Shaping an antibody to a mycobacterial DUF732 protein

How does an antibody grip a surface of helices and loops where glycines and small polar side chains lie among hydrophobic patches and charges of both signs? Covering a polar group takes away its water, so a binder must balance close packing against the need to supply hydrogen-bond partners. That is the problem posed by this site on a DUF732 domain-containing protein from Mycobacteriaceae, shown here as what may be a single domain.

Target: MFSRLTTASAIVAAALGSTLALSTGTATASPAQDEQFANILTQLDIPHESPEQAATLGNHICRLLAENGAAGPNPVPVVRGVVTTLTNGGLEKGQAVQVMRASAAIYCPQFGSVMGR

Starting antibody Fv: VH: QVQLVQSGAEVKKPGASVKVSCKASGYTFTDSIMNWVRQAPGQGLEWMGLIDPEDGVTNYAQKLQGRVTMTTDTSTSTAYMELRSLRSDDTAVYYCARRSLRNKSLYWGQGTLVTVSS VL: DIQMTQSPSSLSASVGDRVTITCKASQNIFFFLGWYQQKPGKAPKRLIYSATKLASGVPSRFSGSGSGTEFTLTISNLQPEDFATYYCQQLFDLPHTFGQGTKLEIK

All structures and outcomes here are predictions from a structural model, plausible but never verified by measurement. Heavy-chain residues carry H:, light-chain residues carry L:, and target residues have no prefix. Numbering is sequential along each chain. Every variant is made from the running best and compared with it.

What happens when H:L50M, L:F31W and L:D93E are made together? H:L50 rests against N88, L:F31 against I46, P47 and L91, and L:D93 against H60. Predicted affinity falls sharply, and the starting design stays. The model cannot place this variant with confidence. Longer or bulkier side chains may crowd the interface, but no single mutation can be blamed.

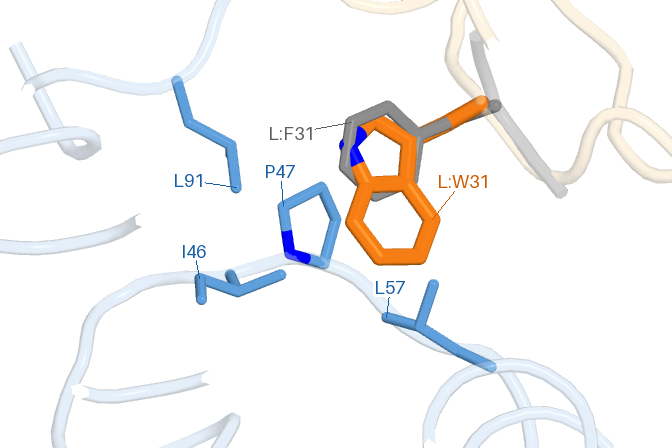
L:F31W near target I46, P47, L57 and L91, with the old side chain gray, the new one orange and target residues blue, as in all the close-ups. These views use one predicted model apiece and draw its polar contacts as dashes; the text counts only contacts that most of the models share.

What does H:N59A do to a CDR-H2 position that only grazes T85? The mutation is predicted to be neutral and is not kept. Alanine has no lasting contact with the target, which suggests that the asparagine contributes little.

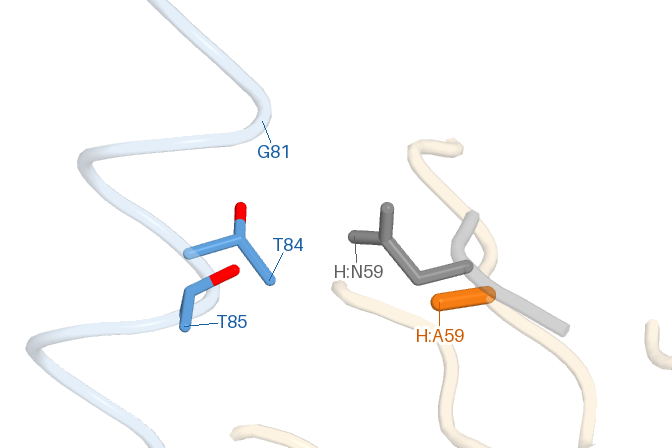
H:N59A with target G81, T84 and T85.

How does the pair H:V57F and L:L91Q fare? H:V57 lies against R80 and T84, and L:L91 against G89. The pair is predicted to be tolerated, without gain, and is set aside. Phenylalanine covers G81 and T84, glutamine still meets G89, and H:D52 and H:D55 form salt bridges with R80. Gains and costs may cancel, and new salt bridges evidently do not guarantee a better prediction.

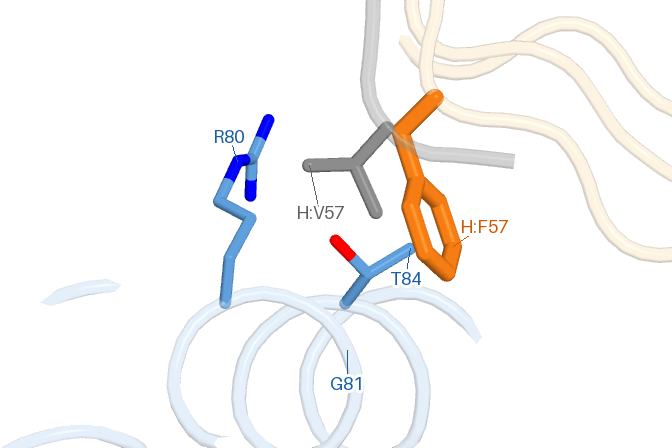
H:V57F with target R80, G81 and T84.

What follows from H:N103S with L:H96F? H:N103 has no regular target partner, while L:H96 touches N88 and hydrogen bonds to it. The variant is predicted to weaken binding and is dropped. Serine also finds no partner. Phenylalanine lies against T85 and N88 without the hydrogen bond, H:K104 gains contact with E92, and H:I33 leaves T87. The lost bond is a suspect, though this pair does not isolate it.

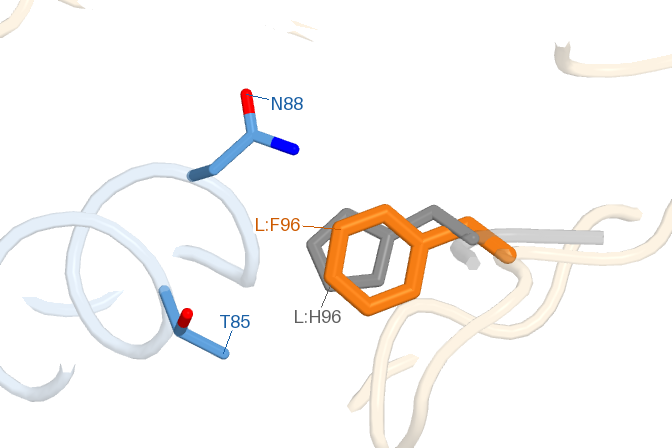
L:H96F with target T85 and N88.

And H:R102Y, at a CDR-H3 arginine with no persistent target contact? Predicted affinity rises, and this variant becomes the running best. Tyrosine settles against K93, H:L101 forms a backbone-to-backbone hydrogen bond with that same residue, and H:I33 reaches T84. An aromatic ring probably suits the lysine's long hydrocarbon stem better than another positive side chain does.

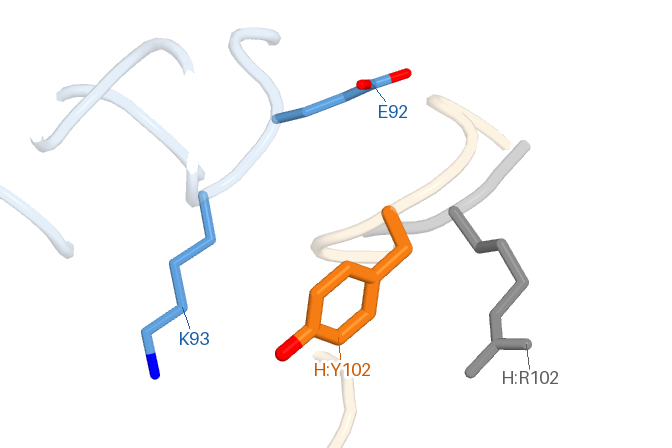
H:R102Y with target E92 and K93.

What does L:H96F do alone, replacing the histidine that hydrogen bonds to N88? It is predicted to be deleterious and is not kept. The ring contacts T85 and N88 but offers the amide no polar partner, a likely cost. H:L101 also loses its hold on K93, and gains elsewhere, including a salt bridge from L:D93 to R63, do not compensate.

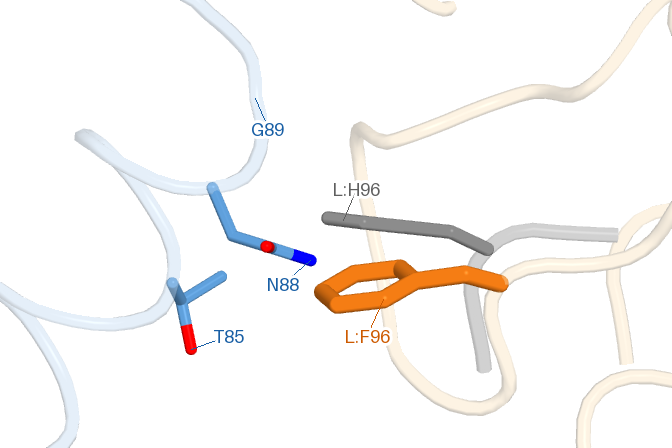
L:H96F with target T85, N88 and G89.

Suppose H:L50K is combined with H:K104F, where the leucine contacts T84 and N88 and the lysine lies along E92? The combination is predicted to destabilize the complex severely, and the running best stands. No reliable bound arrangement emerges. Burying a charge at H:50 and removing one near E92 could each be costly, but their effects cannot be separated here.

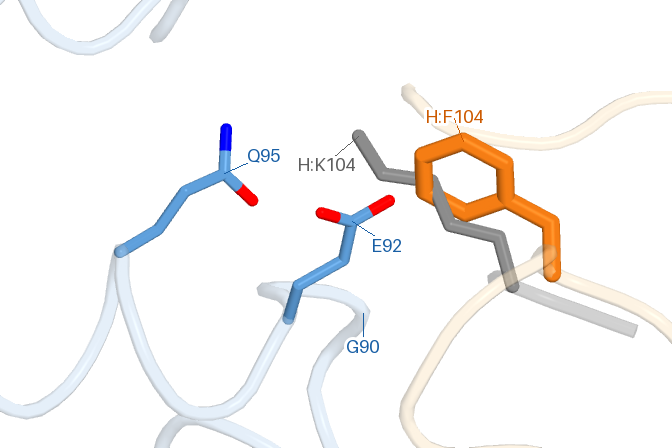
H:K104F with target G90, E92 and Q95, the variant laid onto the earlier design's pose.

What about H:D52N, at an aspartate that merely brushes T84? This mutation is predicted to strengthen binding and joins the running best. Asparagine hydrogen bonds to T84, while H:D55 and H:V57 close against R80 and H:V57 also meets G81, although H:L101 loses some packing with K93. A neutral amide can donate as well as accept hydrogen bonds and is cheaper to bury than a carboxylate, which may explain the gain.

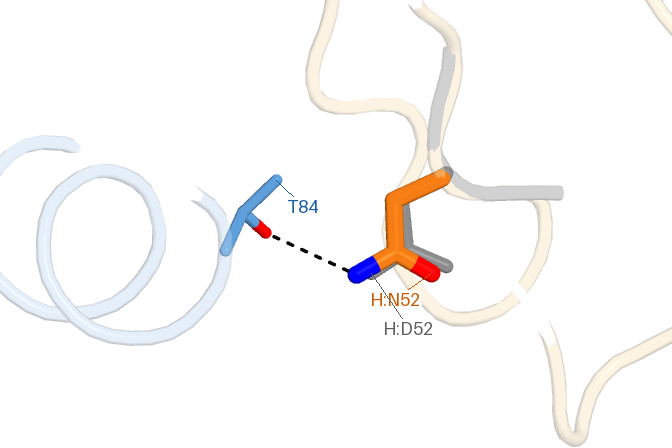
H:D52N with target T84.

How does H:K104F behave by itself? The lysine now lies along E92 and hydrogen bonds to Q95 and the G90 backbone. Predicted affinity falls steeply, so the lysine stays. The antibody shifts on the target, phenylalanine ends up against L64, and the hydrogen bond from H:N35 to N88 disappears. A rigid, nonpolar ring seems poorly suited to the polar surroundings of the lysine.

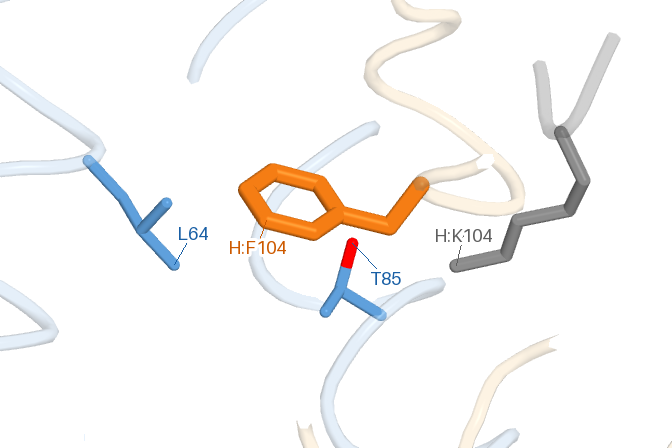
H:K104F with target L64 and T85, the old binder laid onto the new pose.

What comes of pairing L:L94I with L:H96F? The leucine rests on T85, and the histidine is bonded to N88. The pair is predicted to be damaging and is discarded. Isoleucine scarcely reaches T85, and phenylalanine contacts T85 instead of N88. The backbone bond between H:L101 and K93 also goes. Since L:H96F was unfavorable alone, the isoleucine need not be at fault.

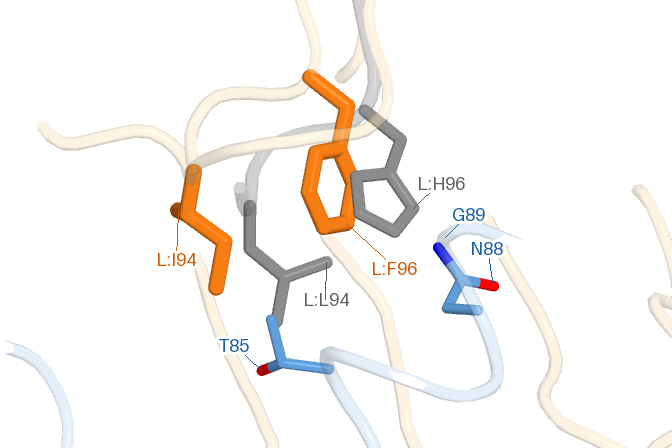
L:H96F and L:L94I with target T85, N88 and G89.

Does H:S105K matter, when the serine makes no consistent contact with the target? It is predicted to weaken binding and is left behind. Lysine stays clear of the target too, while H:V57 loses G81 and the L:F92 backbone gains a hydrogen bond to H60. These contacts do not explain the result.

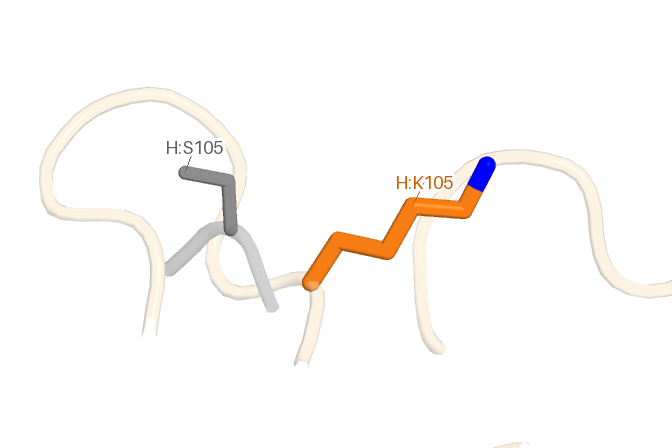
H:S105K, with no target residue close enough to be drawn.

How does L:H96F fare alone now that H:N52 is in place? The histidine still touches N88 and hydrogen bonds to it. This time the mutation is predicted to be strongly deleterious, and it is again rejected. Phenylalanine touches N88 without bonding, L:L94 loses T85, and H:L50 loses T84. The repeated loss suggests that N88 needs a polar partner here.

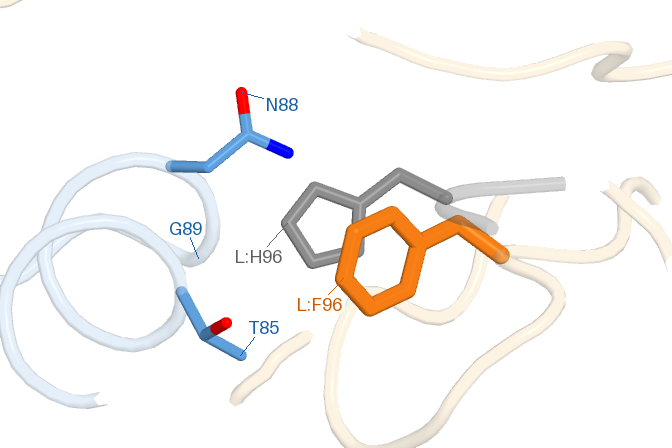
L:H96F with target T85, N88 and G89.

What results from H:Y102W, L:F30V and L:H96N together? H:Y102 lies against K93, L:F30 covers Q53, T56 and L57, and L:H96 bonds to N88. The trio is predicted to be advantageous and becomes the running best. Asparagine preserves the hydrogen bond to N88, and valine reaches the same residues as phenylalanine did. Tryptophan only skims E92, and the bonds from H:L101 to K93 and H:K104 to G90 are lost. L:N28 gains T56, and the L:F92 backbone bonds to H60. The smaller side chains may let the light chain seat better, but credit belongs to the group.

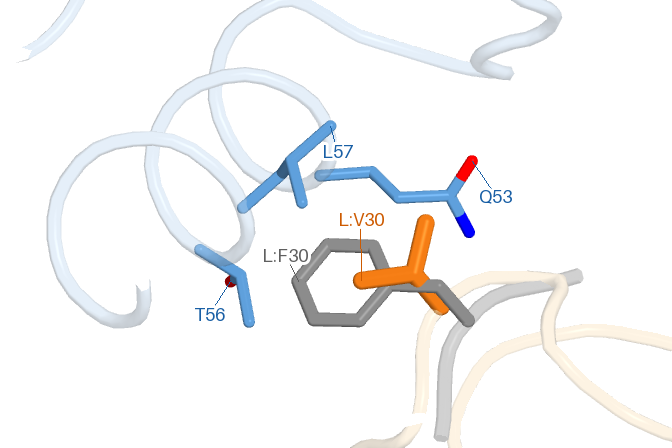
L:F30V with target Q53, T56 and L57.

What does H:K104F do in this setting, where the lysine has only a glancing contact with E92? It is predicted to destabilize the complex greatly and is not adopted. Phenylalanine lies against G90, L91 and E92, while L:V30 loses L57. With so little lysine contact to lose, broken hydrogen bonds cannot be the whole explanation. Positive charge or flexibility near E92 may be what matters.

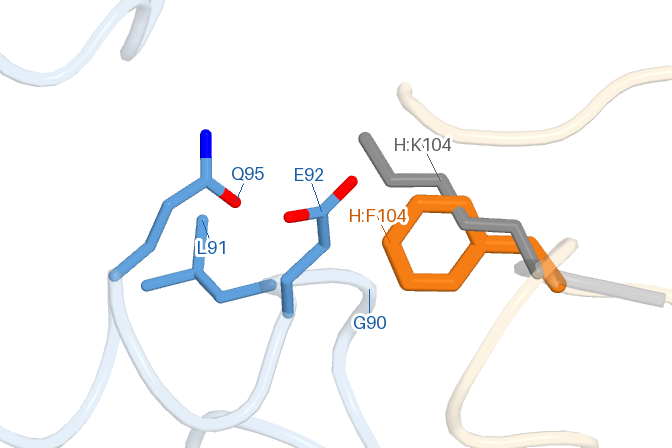
H:K104F with target G90, L91, E92 and Q95.

And H:N35Y, at the CDR-H1 asparagine that hydrogen bonds to N88? Predicted affinity falls a long way, leaving the running best unchanged. Tyrosine still bonds to N88 and presses against it, but H:I33 loses T87 and N88, and H:L50 loses N88. The large ring probably displaces its neighbors, so keeping the hydrogen bond is not enough.

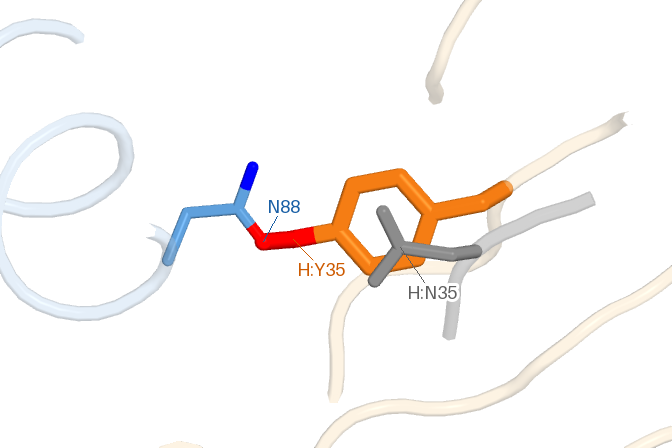
H:N35Y with target N88.

What is the effect of L:L91E with L:D93E, where the leucine meets G89 and the aspartate meets H60? The pair is predicted to be damaging and is dropped. Both glutamates keep those partners, but L:V30 loses L57 and L:F32 loses target L91. Glutamine at L:91 was tolerated in an earlier pair, so a charge against G89 is a plausible cost, although L:D93E may contribute.

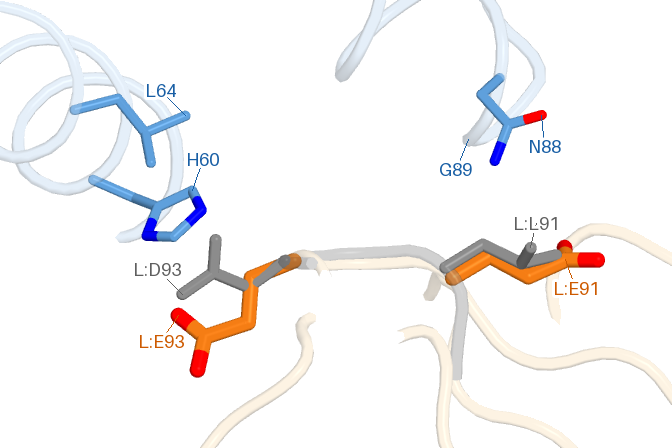
L:D93E and L:L91E with target H60, L64, N88 and G89.

How do H:R99K and H:W102Y work together? The arginine lies against N88 and hydrogen bonds to its backbone, while the tryptophan just skims E92. The pair is predicted to be beneficial and becomes the running best. Lysine keeps the arginine's interactions, tyrosine returns to K93, and H:L101 recovers its backbone bond there. H:L50 regains T84, and H:K104 lies along E92. This echoes the earlier gain with tyrosine, though the share due to H:R99K is unknown.

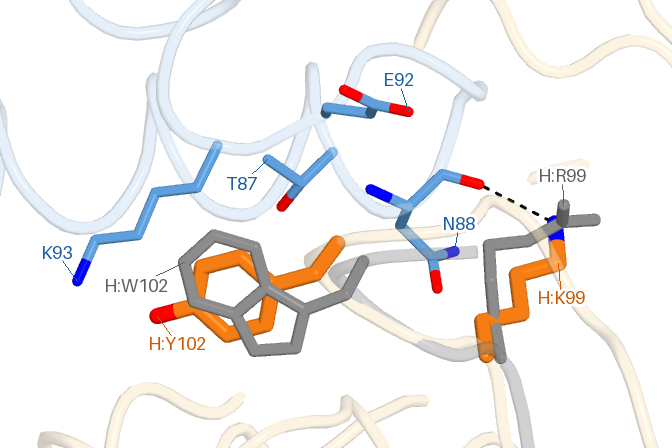
H:R99K and H:W102Y with target T87, N88, E92 and K93.

That variant is the best overall. It differs from the start by H:D52N, H:R99K, H:R102Y, L:F30V and L:H96N, and it is predicted to bind far more strongly, with a confidently modelled interface.

Final design: VH: QVQLVQSGAEVKKPGASVKVSCKASGYTFTDSIMNWVRQAPGQGLEWMGLINPEDGVTNYAQKLQGRVTMTTDTSTSTAYMELRSLRSDDTAVYYCARKSLYNKSLYWGQGTLVTVSS VL: DIQMTQSPSSLSASVGDRVTITCKASQNIVFFLGWYQQKPGKAPKRLIYSATKLASGVPSRFSGSGSGTEFTLTISNLQPEDFATYYCQQLFDLPNTFGQGTKLEIK

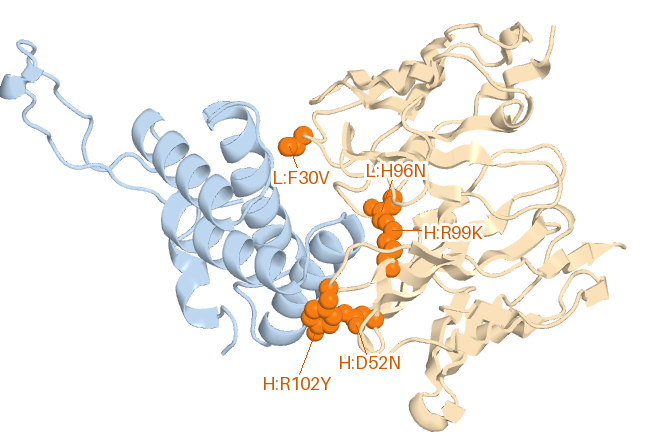
The whole final complex, with the target pale blue, the binder pale orange and side chains that differ from the start as orange spheres.

So what does this target want from a binder? The predictions favor compact polar partners around N88: asparagines at H:35 and L:96, with lysine at H:99 reaching its backbone and H:I33 and H:L50 fitted alongside. They favor a neutral amide at H:52 for T84 and tyrosine at H:102 against K93, which is also held by the H:L101 backbone and a salt bridge from H:E54. Lysine remains the preferred residue at H:104, beside E92. On the light chain, L:F31 and L:F32 cover the hydrophobic patch of I46, P47, L57 and L91, L:F92 and L:D93 meet H60, and valine suffices at L:30.

The predictions disfavor phenylalanine at L:96 or H:104, tyrosine at H:35 and lysine at H:105. Replacing H:L50 or putting a negative charge at L:91 also looks risky, though those mutations were tried only in combinations. Above all, the predictions favor satisfying N88 without crowding it.